# Reshaping a nanobody against a DUF1488 domain

The starting design was a 115-residue nanobody directed at a DUF1488 domain-containing protein from Hyphomicrobiales. All structures and binding effects described here were computed, and none was measured.

Target sequence: MTIQFPNESRYYDAALHAVRFPGHDGAMDAPFFVDEDALKQIQPGTGSDEAGLLDAFDLSREKIHTAAARV

Starting nanobody: QVQLQESGGGLVQAGGSLRLSCAASGSISSAYAVTWYRQAPGKQREWVATMYRSGNTNYASSVEGRFTLSRDNAKNTVYLQMNSLKPEDTAVYYCNLEEGYDDYWGQGTQVTVSS

A model of the two together, with the target as the first chain:
């Protein structure tokens, strides 16, 4: 549809134990989140710590962006 | 294109050790992970261990403390050191390299642990 992810940055959100990443719907940026359970479904080798979630996100960024772009 | 070749499998008695190798040929340009899976006859393929480009490693609980990943970047090779082997570890072991949408698989190497 219209959600894109031109900004490839990401951030570990300790309160949610999830990776936060920015998306853009043509008008404004919006935050998106992917948690440990979702990352493990994509990548079984996901570590449970901050570095593990970030490694898994970086490996699967394209898949995560594609899934998140579906409205 | 990346091609993977596993080696190091064989027959070993319970309590023994083996070291598997996963040698990659070709170019790897971005974030990647090398993962070992195993599949016993009639069972689903099981995740064993993963090493990311960062060097971080994660293991399935069934093998943690017994199996150790390492790598030699000059040879583009990841090793799986398997100690204290049990008959339940008997399977074909597959090396997988994931890079973005691309998945590369080796042909597998048989590990057989006798009692």
């Amino acid at each position: 549809m219209t959600i894109q992810f031109p900004n490839e940055s990401r951030y570990y959100d300790a309160a949610l134990h999830a990776v936060r990443f920015p998306g853009h719907d043509g008008a404004m940026d919006a935050p998106f989140f992917v948690d440990e359970d979702a990352l493990k479904q994509i990548q079984p080798g996901t570590g449970s710590d901050e570095a593990g979630l970030l490694d898994a996100f970086d490996l699967s960024r394209e898949k995560i962006h594609t899934a998140a772009a579906r409205v | 294109q990346v091609q993977l070749q596993e080696s190091g499998g064989g027959l070993v008695q319970a309590g023994g050790s083996l070291r598997l190798s996963c040698a990659a040929s070709g170019s790897i340009s971005s974030a990647y992970a090398v993962t070992w899976y195993r599949q016993a006859p009639g069972k689903q393929r099981e995740w064993v261990a993963t090493m990311y480009r960062s060097g971080n490693t994660n293991y399935a609980s069934s093998v943690e403390g017994r199996f150790t990943l390492s790598r030699d970047n000059a040879k583009n090779t990841v090793y799986l050191q398997m100690n204290s082997l049990k008959p339940e570890d008997t399977a074909v072991y597959y090396c997988n390299l994931e890079e973005g949408y691309d998945d590369y698989w080796g042909q597998g190497t048989q590990v057989t642990v006798s009692s």

Residues are numbered sequentially along each chain, without an antibody numbering scheme. The nanobody sat across a target loop, Gln43 to Gly47, and a helical surface spanning Asp55 to Lys63. Its framework residue Trp47 lay on the loop, CDR2 reached both loop and helix, Ala33 in CDR1 rested on target Leu59, and CDR3 met target Gln43, Leu59, Glu62, Lys63 and Thr66.

Each step changed nanobody residues in the baseline, meaning the best design up to that point.

## 1. Tyr52 to Leu, Ser54 to Phe

In CDR2, Tyr52 packed against target Gln43, Gly45, Asp55, Ala56 and Leu59 and hydrogen-bonded to the Gly45 backbone. Ser54 hydrogen-bonded to Asp55. By the model's reckoning, the variant was a much weaker binder than the baseline. It had no reliable placement, perhaps because both a broad ring and a hydrogen-bond donor for Asp55 were gone.

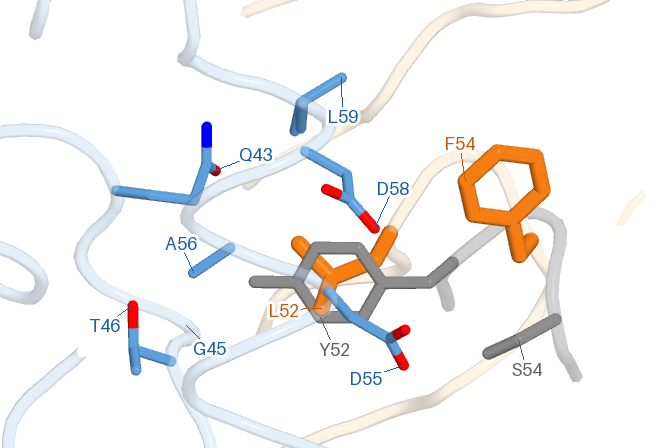
Tyr52 to Leu and Ser54 to Phe near target Gly45, Asp55 and Leu59, with old side chains gray, new ones orange and target residues blue. Throughout, dashed lines are the polar contacts of just the one model drawn; the discussion ignores those that don't recur across predictions.

## 2. Thr50 to Val, Tyr52 to Ile

Thr50, also in CDR2, lay against target Gly45, while Tyr52 spanned loop and helix. In silico, affinity declined sharply. No convincing complex emerged. Valine nearly matches threonine in shape, which makes the lost ring the likelier cause, though neither change was tested alone.

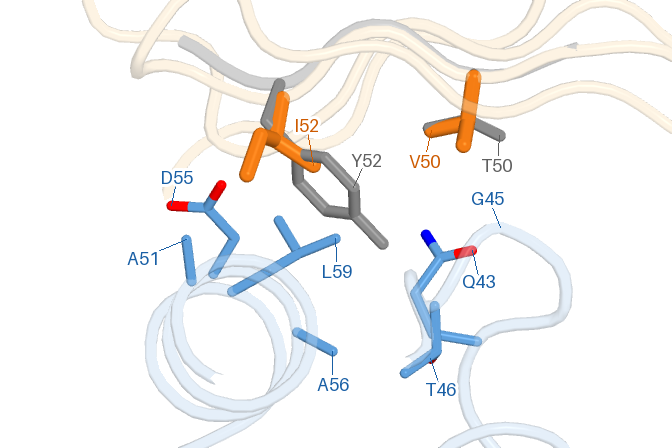
Tyr52 to Ile and Thr50 to Val, overlaid on the earlier pose near target Gln43, Gly45 and Asp55.

## 3. Tyr32 to Arg, Ser54 to Ala, Tyr101 to His

Tyr32 in CDR1 grazed target Leu59, and Ser54 bonded to Asp55. Tyr101 in CDR3 packed on target Glu62 and Lys63 and hydrogen-bonded to Thr66. These changes were predicted to compromise affinity severely. The pose became uncertain. Alanine has no hydroxyl to offer Asp55, which may be part of the reason.

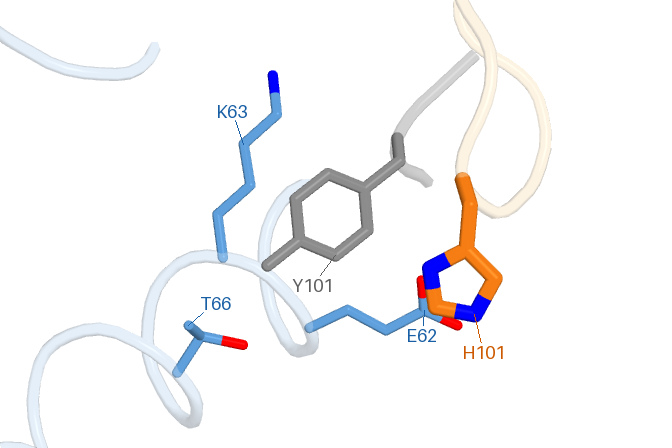
Tyr101 to His, overlaid on the earlier pose beside target Glu62, Lys63 and Thr66.

## 4. Asn56 to Thr, Glu98 to Ala

Asn56 in CDR2 hydrogen-bonded to target Asp55. Glu98 in CDR3 hydrogen-bonded to target Gln43, packed on Leu59 and formed a salt bridge with Lys63. The changes left the nanobody a far weaker predicted binder, with no dependable pose. Alanine cannot replace glutamate's reach or charge, and threonine may be too short for Asp55.

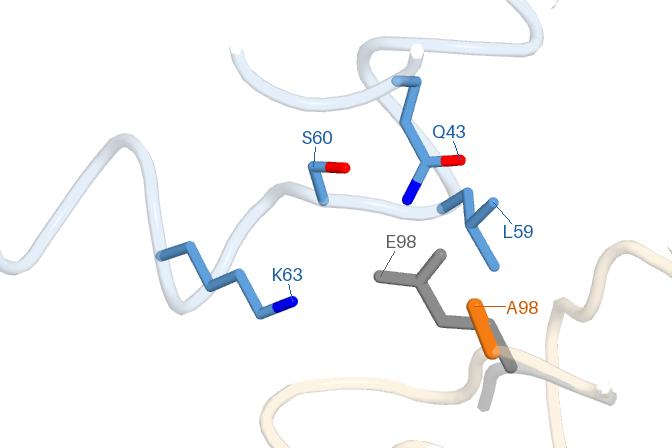
Glu98 to Ala beside target Gln43, Leu59 and Lys63.

## 5. Ser54 to Arg, Tyr101 to Ser

Ser54 engaged target Asp55, and Tyr101 met Glu62, Lys63 and Thr66. Following these changes, the nanobody was predicted to bind more weakly. Its placement was too uncertain to assign contacts. Arginine complements aspartate in charge, but may be too long for a spot that suited serine.

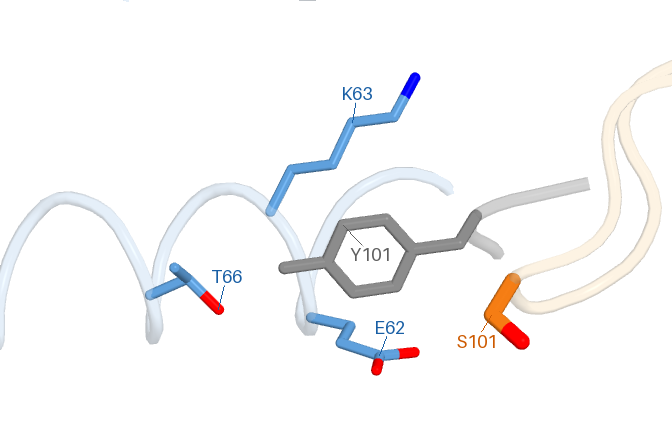
Tyr101 to Ser beside target Glu62, Lys63 and Thr66.

## 6. Tyr52 to Phe, Tyr101 to Leu

Both tyrosines combined packing with a hydrogen bond, Tyr52 to target Gly45 and Tyr101 to Thr66. By the model's reckoning, the variant was a stronger binder, and it became the baseline. Phe52 still packed on target Gln43, Gly45, Asp55 and Ala56, and Leu101 on Glu62 and Lys63. Both hydrogen bonds were evidently dispensable. Burying a hydroxyl costs its bonds to water, so nonpolar packing may have been the better bargain.

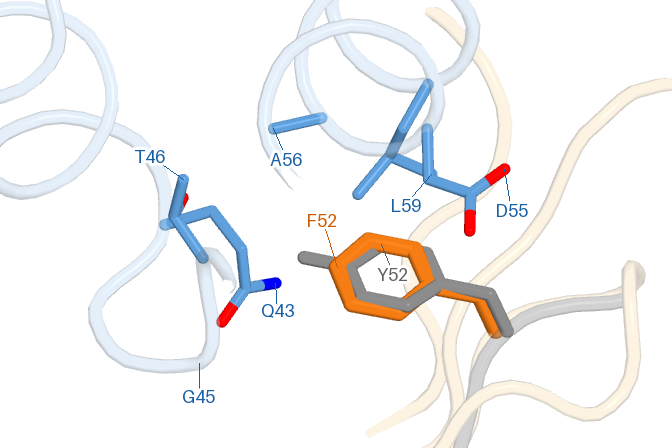
Tyr52 to Phe among target Gln43, Gly45, Asp55, Ala56 and Leu59.

## 7. Arg53 to Phe, Glu99 to Gln

Neither Arg53 in CDR2 nor Glu99 in CDR3 had a consistent contact with the target. In silico, affinity improved greatly, and both changes were carried forward. Phe53 packed on target Asp55 and Asp58, Gln99 brushed Leu59, and Phe52 gained contact with Thr46. The new ring probably extended the packed surface, while glutamine may have eased repulsion from the acidic helix.

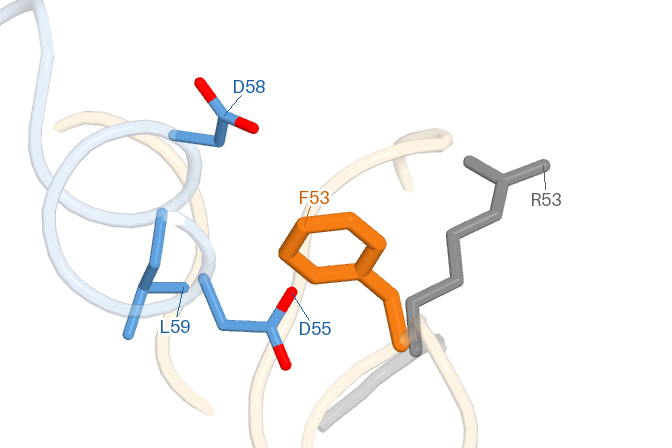
Arg53 to Phe beside target Asp55, Asp58 and Leu59.

## 8. Ala31 to Val, Phe53 to Leu

Ala31 in CDR1 skimmed target Asp58 and Leu59, while Phe53 lay on Asp55 and Asp58. The pair was predicted to compromise affinity. Val31 added no firm contact, Leu53 held none, and Phe52 lost target Thr46. Hydrophobic character alone seemed insufficient at position 53.

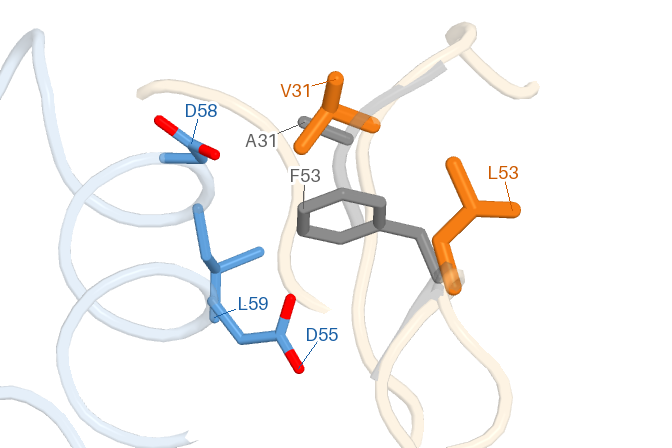
Phe53 to Leu and Ala31 to Val near target Asp55, Asp58 and Leu59.

## 9. Phe53 to Leu, Asn56 to His

Phe53 packed on target Asp55 and Asp58, and Asn56 hydrogen-bonded to Asp55. The changes left the nanobody a much weaker predicted binder. Leu53 again disengaged, Phe52 lost target Thr46, and His56 only brushed Asp49, Gly52 and Asp55 on the target. The steeper fall than in step 8 suggests that Asn56's bond mattered.

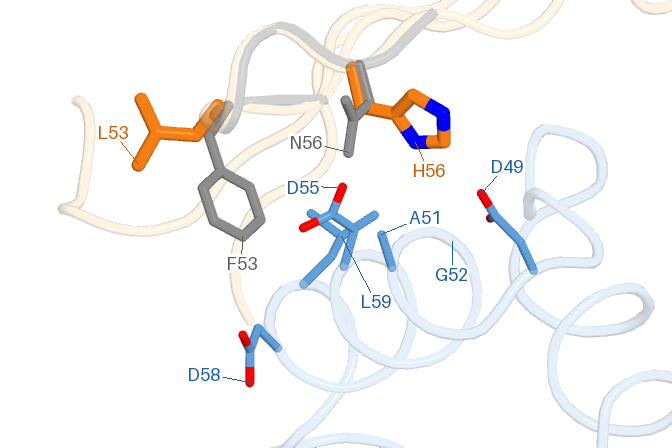
Asn56 to His and Phe53 to Leu near target Asp49, Gly52, Asp55 and Asp58.

## 10. Phe53 to Tyr, Gly100 to His

Phe53 rested on the target's Asp55 and Asp58, while Gly100 in CDR3 lightly touched Leu59, Glu62 and Lys63. Following these changes, modelled binding was far weaker. Tyr53 merely grazed the aspartates, His100 added no firm contact, and Ala33 lost its packing on target Leu59. Either the hydroxyl or the added bulk in CDR3 may have shifted the fit.

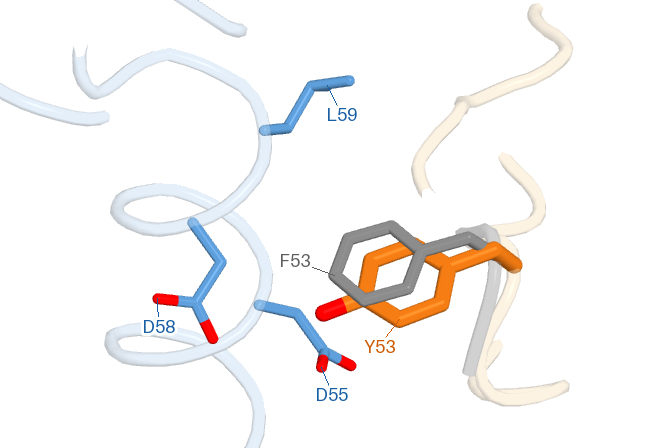
Phe53 to Tyr beside target Asp55, Asp58 and Leu59.

## 11. Asn58 to Phe, Glu98 to Leu

Asn58 in CDR2 hydrogen-bonded to the target's Gly45 backbone, and Glu98 engaged Gln43, Leu59 and Lys63. By the model's reckoning, this was a far weaker binder. Phe58 packed on target Gly47 and Gly52, and Leu98 kept only Leu59. Packing apparently could not repay the lost hydrogen bonds and salt bridge.

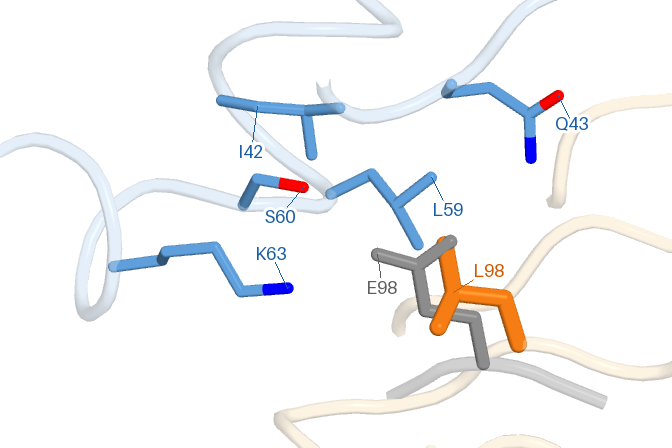
Glu98 to Leu beside target Gln43, Leu59 and Lys63.

## 12. Tyr32 to Phe, Phe52 to Ile, Phe53 to Tyr

Tyr32 skimmed target Leu59, Phe52 spanned loop and helix, and Phe53 covered Asp55 and Asp58. In silico, affinity declined steeply, and no trustworthy pose remained. As in step 2, branched isoleucine may have been a poor substitute for a flat ring.

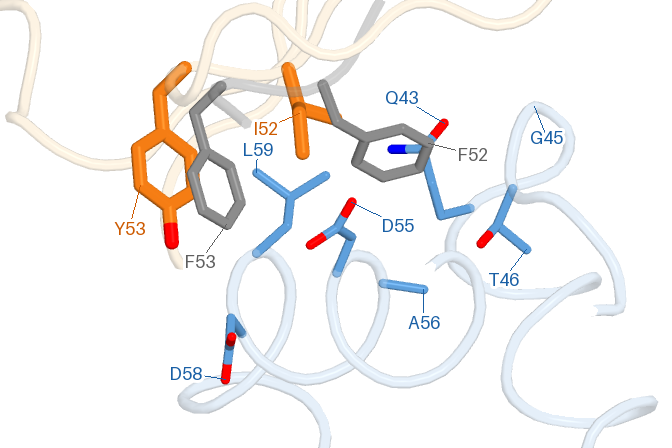
Phe52 to Ile and Phe53 to Tyr near target Gly45, Asp55, Asp58 and Leu59.

## 13. Asn56 to Ile, Asn58 to Pro

These asparagines hydrogen-bonded to target Asp55 and the Gly45 backbone, respectively. Replacing them was predicted to compromise affinity badly. The nanobody found no settled position, plausibly because neither new side chain can hydrogen-bond. Proline may also have distorted the backbone.

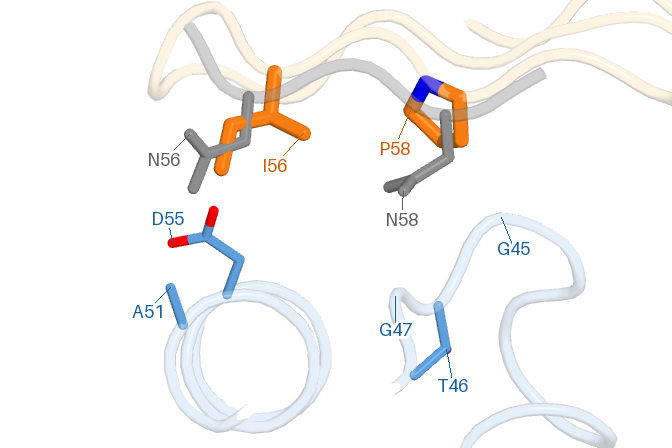
Asn58 to Pro and Asn56 to Ile near target Gly45, Thr46 and Asp55.

## 14. Phe52 to Tyr, Phe53 to Arg

The phenylalanines together covered the target loop and Asp55, Ala56, Asp58 and Leu59. Restoring the original residues left a much weaker predicted binder. Tyr52 regained its bond to target Gly45 but did not pack on Gln43 or Thr46, and Arg53 made no lasting contact. Gln99 was still present, so the phenylalanine pair appeared to contribute substantially.

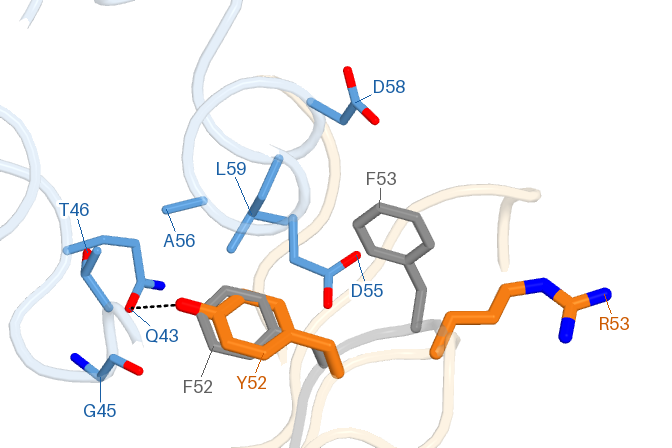
Phe52 to Tyr and Phe53 to Arg near target Gly45, Asp55, Asp58 and Leu59.

## 15. Phe53 to Ser, Glu98 to Gly

Phe53 packed on target Asp55 and Asp58, while Glu98 linked Gln43, Leu59 and Lys63. Following these changes, the nanobody was expected to bind far more weakly. Ser53 lost contact, Gly98 scarcely reached target Leu59, and Phe52 lost Thr46. Both replacements were probably too small to span the gap.

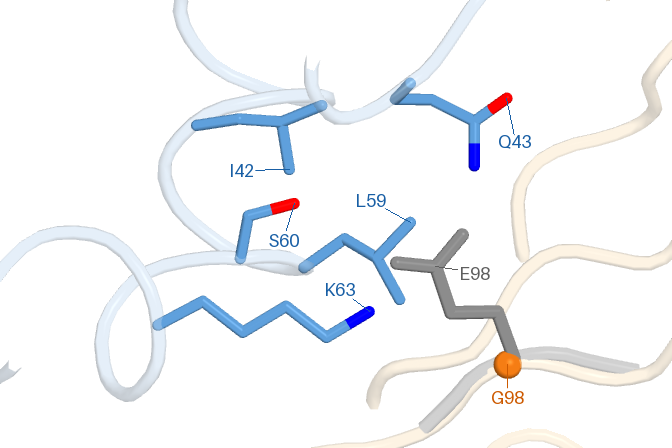
Glu98 to Gly beside target Gln43, Leu59 and Lys63.

## 16. Tyr32 to Leu, Phe52 to Pro, Leu101 to Arg

Tyr32 brushed target Leu59, Phe52 bridged loop and helix, and Leu101 lay on Glu62 and Lys63. By the model's reckoning, the variant was a much weaker binder. It lacked a credible pose, as had every variant without an aromatic ring at position 52, though the other changes may have contributed.

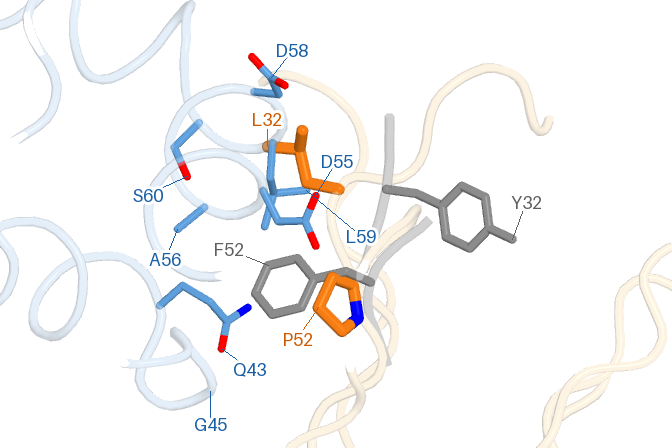
Phe52 to Pro and Tyr32 to Leu, overlaid on the earlier pose near target Gly45, Asp55 and Leu59.

## 17. Ala33 to Gly, Thr57 to Ile, Leu101 to Gly

Ala33 packed on target Leu59, Thr57 in CDR2 had no regular contact, and Leu101 packed on target Glu62 and Lys63. In silico, affinity improved, and this variant became the baseline. The glycines only grazed those partners, and Ile57 still made no consistent contact. Thr50 lost its packing on target Gly45, and Phe52 on Gln43 and Gly45. The contacts do not explain the gain.

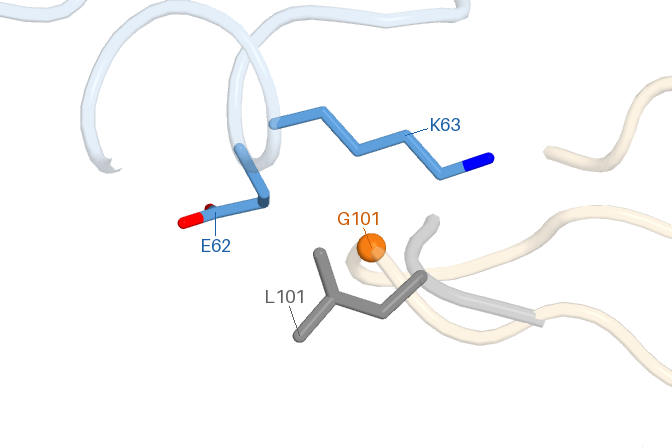
Leu101 to Gly beside target Glu62 and Lys63.

## What this target wants from a binder

The design from step 17 was the best overall, predicted to bind far more strongly than the start and with a confidently modelled interface. It carried Gly33, Phe52, Phe53, Ile57, Gln99 and Gly101.

Final nanobody: QVQLQESGGGLVQAGGSLRLSCAASGSISSAYGVTWYRQAPGKQREWVATMFFSGNINYASSVEGRFTLSRDNAKNTVYLQMNSLKPEDTAVYYCNLEQGGDDYWGQGTQVTVSS

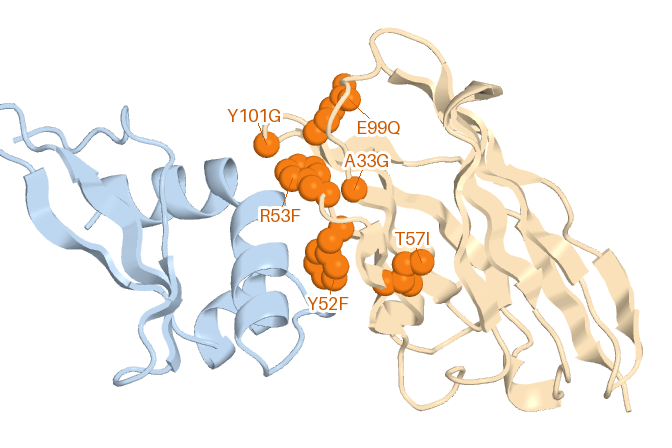
The final complex, with the target pale blue, the nanobody pale orange and side chains that differ from the start as orange spheres.

The predictions favor adjacent phenylalanines in CDR2, with Phe52 finally resting on target Asp55, Ala56 and Leu59, and Phe53 on Asp58 and Leu59. Around them they favor compact hydrogen-bond donors: Ser54 and Asn56 for target Asp55, and Asn58 for the Gly45 backbone. In CDR3 they favor an acidic Glu98 reaching target Gln43 and Lys63; the nanobody's Asp103 also formed a salt bridge with that lysine in the final model. Framework Trp47, never varied, covered target Pro44 and Gly45. Position 101 did not need a large side chain.

Changes always came in groups, so individual roles remain inferences. Still, the predictions argue against losing the ring at 52, replacing Phe53 even with leucine or tyrosine, trading the polar side chains at 54, 56 and 58 for nonpolar or bulkier ones, and removing the charge at 98.